User: My target is the plasmid maintenance system killer protein from Pyramidobacter. How does the starting minibinder sit on it?

Target: MLTTFKSKRLERVCTSDKAAIRAYGVEMAGKLVQRLNEIHAADSVDFLLAHRIGRCHELHGNLEGTLAMDLVQPHRLLFTRDGRIQGIEAVKITKIENDYH

Starting binder: QEFLVGQNEDYKNFRAFIFNSVKDVELFKKLKKFFKEAEEKRPKSEEEFYKLFEEFKKKLPKKERKILEEILKRLQ

Model: It uses two helices. On the first, R15 hydrogen-bonds to target N37, while F17, F19 and N20 lie around target T15 and H40. On the second, V25, F28 and K29 cover a largely nonpolar patch including target M1, L2, I85 and I88, and K32 pairs with target D43. All structures and binding effects here are computed, not measured.

User: Tighter or looser binding after K32T?

Model: K32 forms a salt bridge with target D43, and touches target A41 and hydrogen-bonds to its backbone. The prediction is looser. The mutant has no reliable pose; threonine is short and uncharged, so it probably loses the bridge.

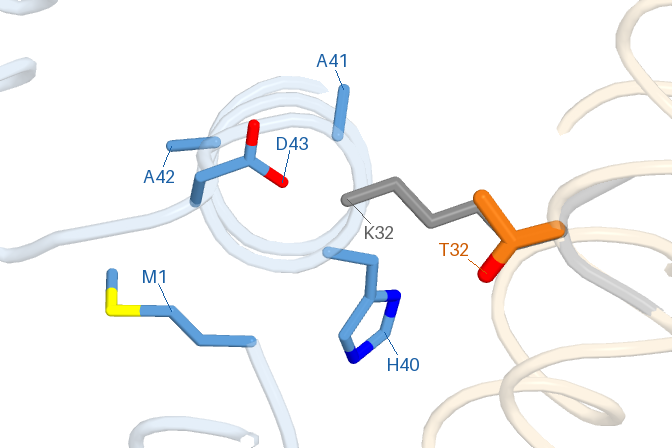
K32T overlaid on the baseline pose, with the old side chain gray, the new one orange, and target M1, H40, A41, A42 and D43 blue. Each close-up shows one of several predicted models, with close polar atoms joined by dashes; only those that persist from model to model count as bonds in the text.

User: Should I prioritize F19Y?

Model: F19 rests on target H40. There is no particular reason to, as predicted binding is about the same. Tyrosine keeps that contact, suggesting its hydroxyl adds little.

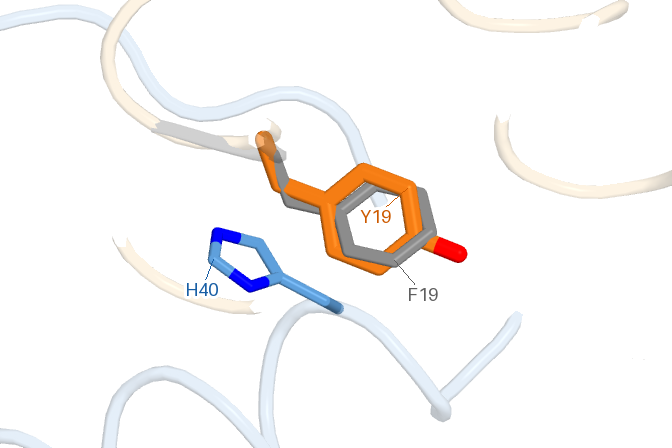
F19Y beside target H40.

User: How would you classify F17S?

Model: F17 leans on target T15. The mutation is predicted to be neutral. Serine hydrogen-bonds to that residue's backbone, perhaps making up for the lost packing.

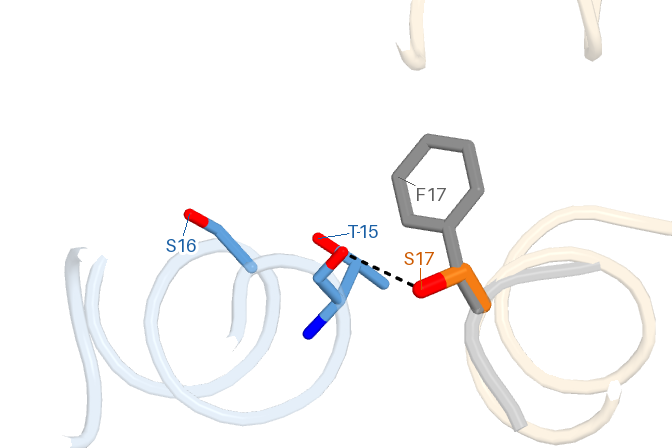
F17S beside target T15 and S16.

User: Does N20I tighten or loosen binding?

Model: N20 hydrogen-bonds to target T3, H40 and the C14 backbone, and touches F5, C14 and T15. Neither, really, in the prediction. Isoleucine packs against target F5, C14, T15, L36 and H40, so nonpolar contact seems to replace the hydrogen bonds.

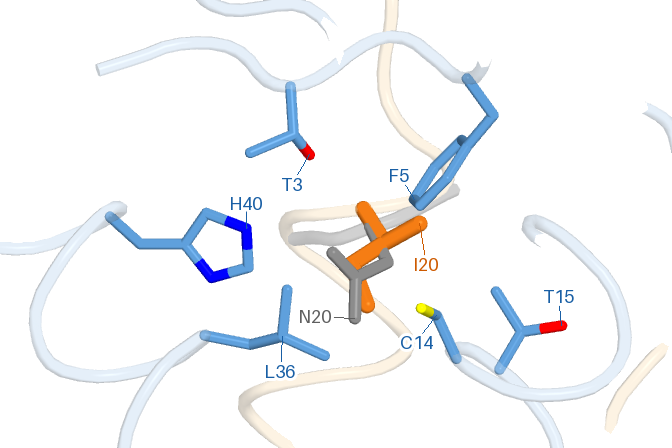
N20I among target T3, F5, C14, T15, L36 and H40.

User: Is F17G/K32R worth making?

Model: F17 touches target T15, and K32 holds target A41 and D43. Deprioritize it; predicted binding falls. No dependable pose emerges. Glycine may weaken the helix, or arginine may fit poorly despite keeping the charge.

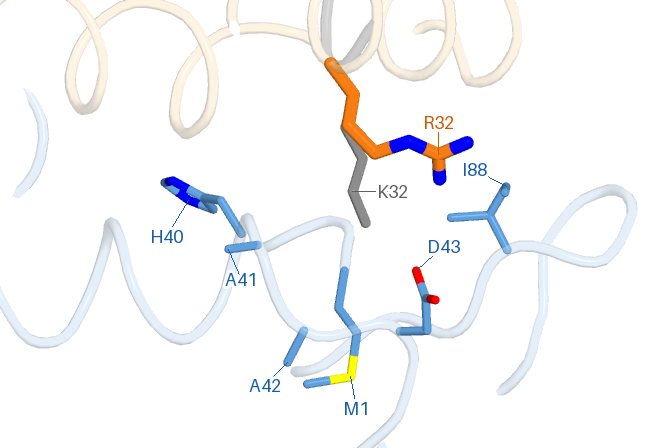
K32R overlaid on the baseline pose near target H40, A41 and D43.

User: What class does F28M fall into?

Model: F28 sits against target M1, L2 and I88. The mutation is predicted to be strongly affinity-reducing. Its placement is uncertain, but flexible methionine probably cannot fill this patch as a flat ring does.

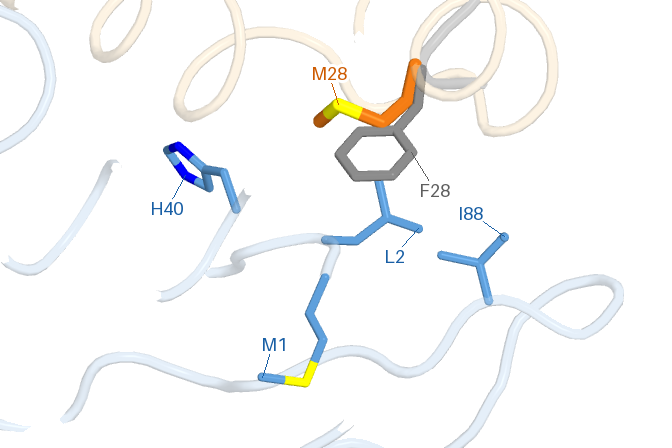
F28M overlaid on the baseline pose near target M1, L2, H40 and I88.

User: Tighter or looser with R15E/K23D?

Model: R15 hydrogen-bonds to target N37, while K23, in a loop, grazes target E11. Much looser is the prediction, with no settled pose. Glutamate may lose arginine's bond, and aspartate may repel target E11; the effects cannot be separated.

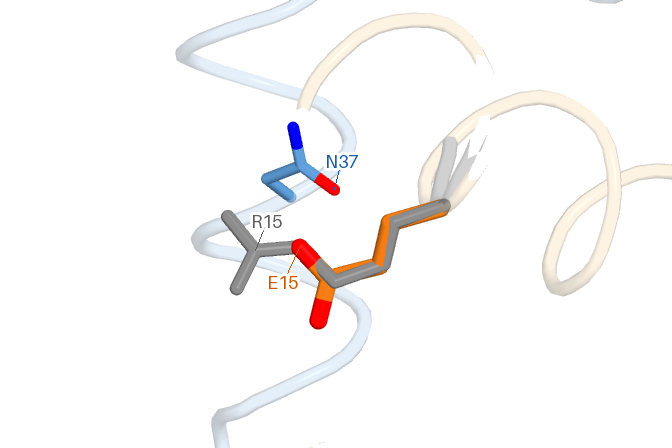
R15E overlaid on the baseline pose near target N37.

User: Does K29V deserve priority?

Model: K29 lies against target I88. Not particularly; computed binding hardly moves. Valine touches the same residue, so the contact probably depends on hydrocarbon more than charge.

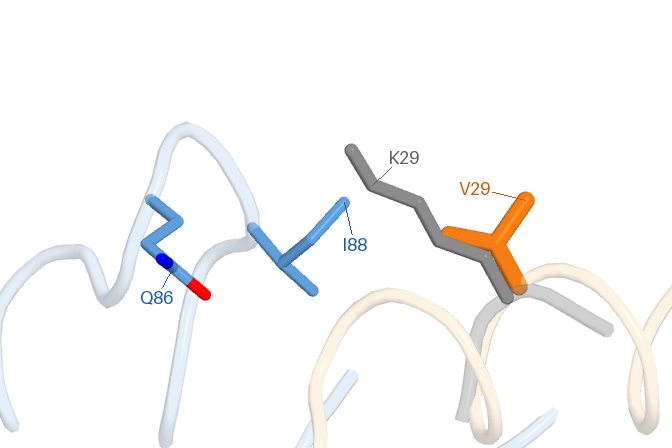
K29V beside target Q86 and I88.

User: Is R15M/V25W enhancing, reducing or neutral?

Model: R15 bonds to target N37, and V25 meets target I85 and Q86. The pair is predicted to reduce affinity sharply. It cannot be placed with confidence. Methionine lacks arginine's hydrogen-bond donors and tryptophan may be too bulky, so either could be responsible.

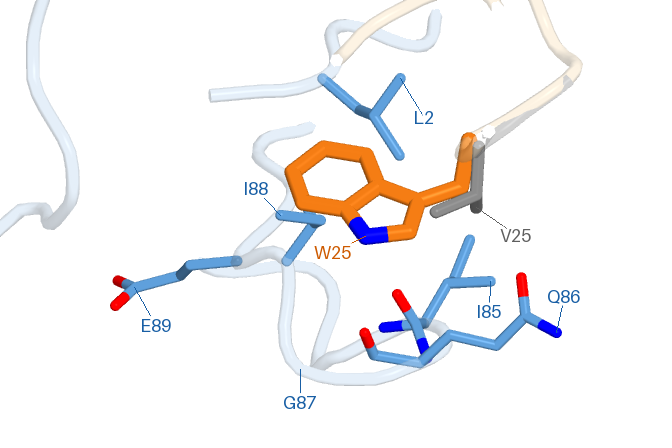
V25W overlaid on the baseline pose near target I85, Q86 and I88.

User: Which way does binding move with A16L/F28Y?

Model: In the baseline, still the starting design, A16 only brushes target V33, N37 and H40, and F28 contacts target M1, L2 and I88. Predicted binding is tighter, making this mutant the baseline. Leucine reaches V33 and L36 on a target helix. Tyrosine stays against target L2 and I88 and hydrogen-bonds to the M1 backbone. Better nonpolar filling, the new bond or both may help, even though binder F17 and N20 lose some contacts.

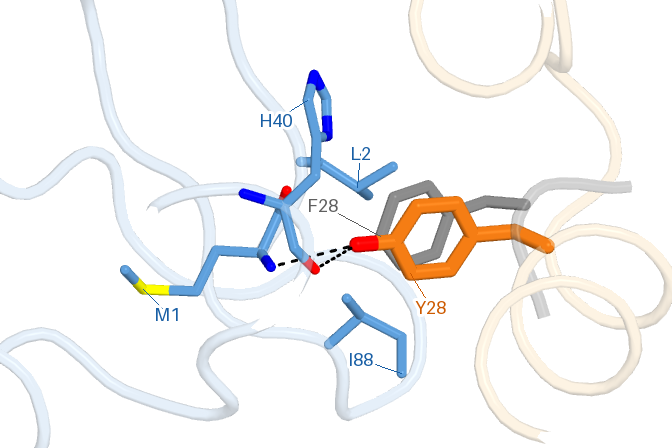
F28Y beside target M1, L2, H40 and I88.

User: Should R15L/K32G be high on my list?

Model: R15 now bonds to both the side chain and backbone of target N37. K32 bonds to the target's H40 and A42 backbones, touches A41 and pairs with D43. No, predicted binding falls steeply. There is no trustworthy pose, plausibly because both sets of polar links are removed.

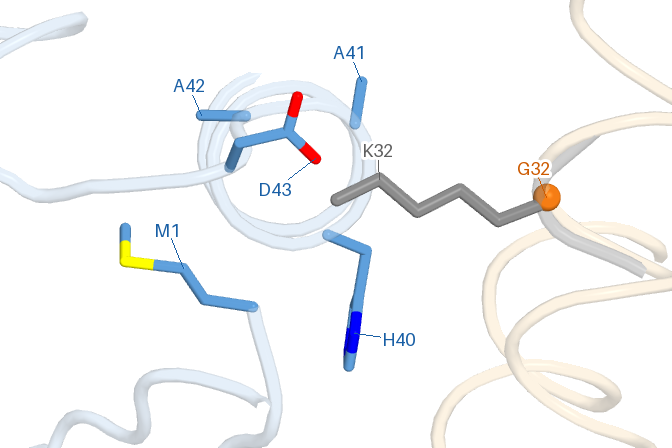
K32G overlaid on the baseline pose near target H40, A41, A42 and D43.

User: How do you class L16N/V25L?

Model: L16 nestles against target V33 and L36, and V25 against target Q86. Strongly affinity-reducing, by prediction. The pose is unresolved. Polar asparagine probably suits that nonpolar patch poorly, though the larger residue at 25 may contribute.

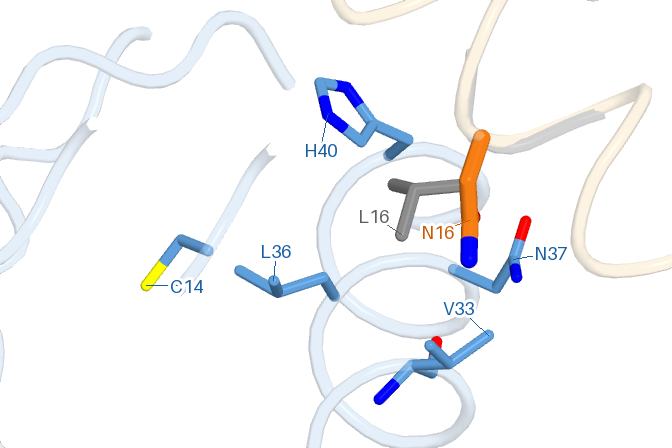
L16N overlaid on the baseline pose near target V33, L36 and N37.

User: Tighter or looser after K12S?

Model: K12 hydrogen-bonds through its backbone to target N37. Modelled binding is tighter, so K12S joins the baseline. Serine keeps that bond, and binder Y28 gains packing against target M1 and H40. The contacts at position 12 do not explain the improvement.

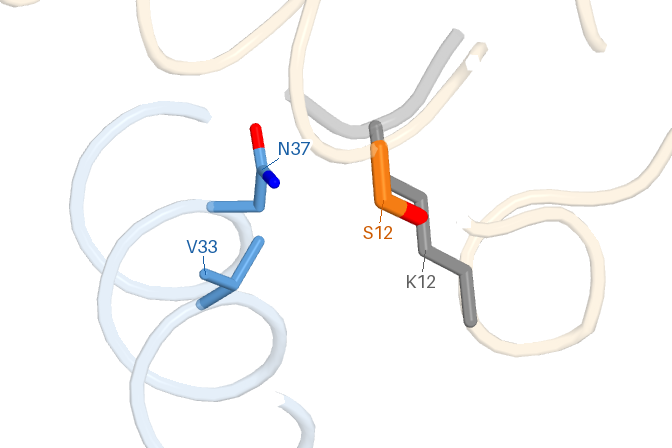
K12S beside target V33 and N37.

User: Would you prioritize V25P?

Model: V25 now touches target Q86 and I88. Yes, predicted binding rises, and V25P is carried forward. Proline keeps only the Q86 contact, while the binder's L16 backbone gains a hydrogen bond to target N37. Proline may steady the beginning of the second helix, though that is an inference.

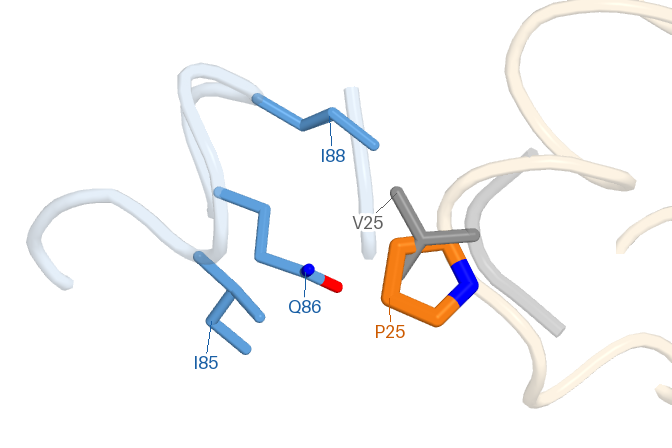
V25P beside target I85, Q86 and I88.

User: Which category fits Y28I?

Model: Y28 packs against target M1, L2, H40 and I88, hydrogen-bonding to H40 and the M1 and L2 backbones. The mutation is computed to be strongly affinity-reducing, with no clear pose. Isoleucine has neither ring nor hydroxyl. Together with F28M, this suggests that hydrophobicity alone is not enough here.

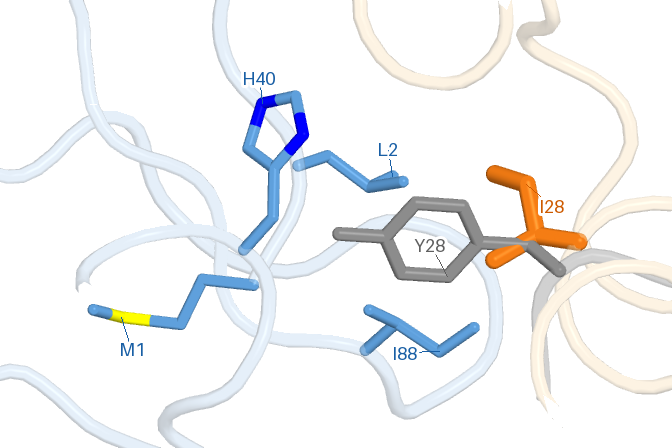
Y28I beside target M1, L2, H40 and I88.

User: Is binding tighter or looser with R15L alone?

Model: R15 lies along target N37, bonding to its side chain and backbone. Far looser, the prediction says. Leucine still touches N37 but makes neither bond, which points to arginine's polar tip as important. That may also partly explain the double mutants that replace R15.

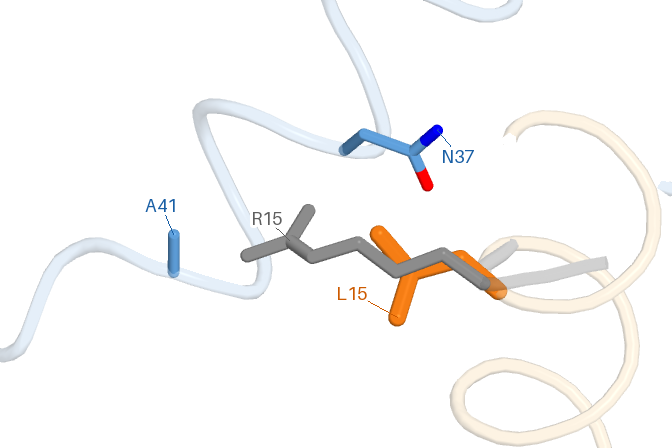
R15L beside target N37 and A41.

User: Should I put L16F forward?

Model: L16 contacts target V33 and L36, and its backbone bonds to target N37. No, expected binding drops a long way. Phenylalanine keeps those contacts and adds target C14, T15 and S16, so lost contacts do not explain it. The ring may crowd a space that suits leucine.

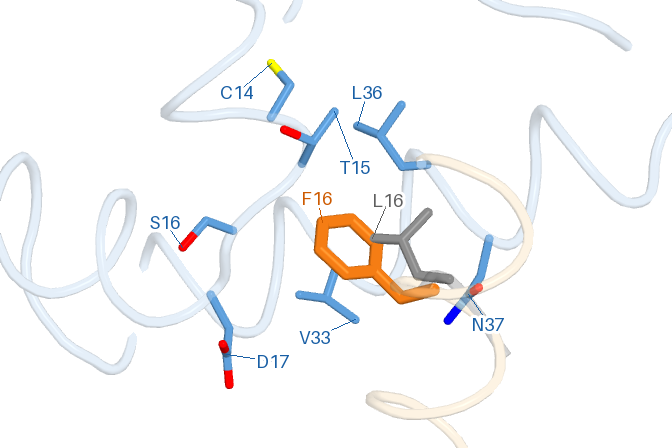
L16F among target C14, T15, S16, V33, L36 and N37.

User: Which design comes out best overall?

Model: The one carrying K12S/A16L/V25P/F28Y. It is predicted to bind far better than the start, with a confidently modelled interface.

Final binder: QEFLVGQNEDYSNFRLFIFNSVKDPELYKKLKKFFKEAEEKRPKSEEEFYKLFEEFKKKLPKKERKILEEILKRLQ

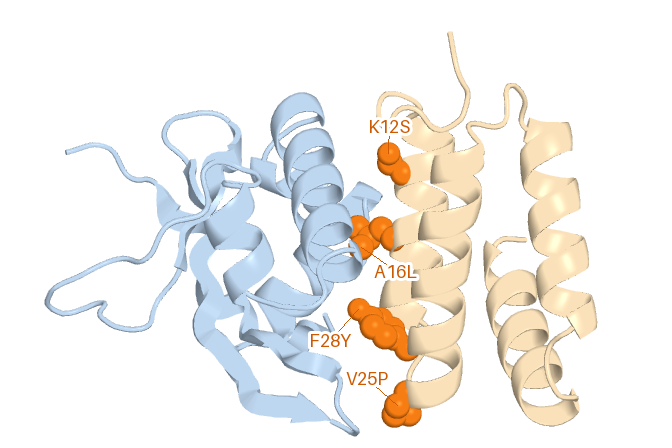
The final complex, with the target pale blue, the binder pale orange and the side chains that differ from the start as orange spheres.

User: What does this target want from a binder?

Model: On the binder's first helix, the predictions favor arginine at 15 to hydrogen-bond with target N37, and a medium-sized nonpolar residue, leucine, at 16 against target V33 and L36. On the second, they favor an aromatic ring at 28 over target M1, L2 and I88, where tyrosine can also bond to the backbone, and lysine at 32 to reach target D43. Serine at 12 and proline at 25 help, perhaps indirectly. Binder positions 17, 19, 20 and 29 each tolerate the single mutation examined.

They argue against removing the ring at 28, replacing R15 or K32, or putting phenylalanine at 16. A polar residue at 16 and larger ones at 25 are also suspect, though that evidence comes only from double mutants.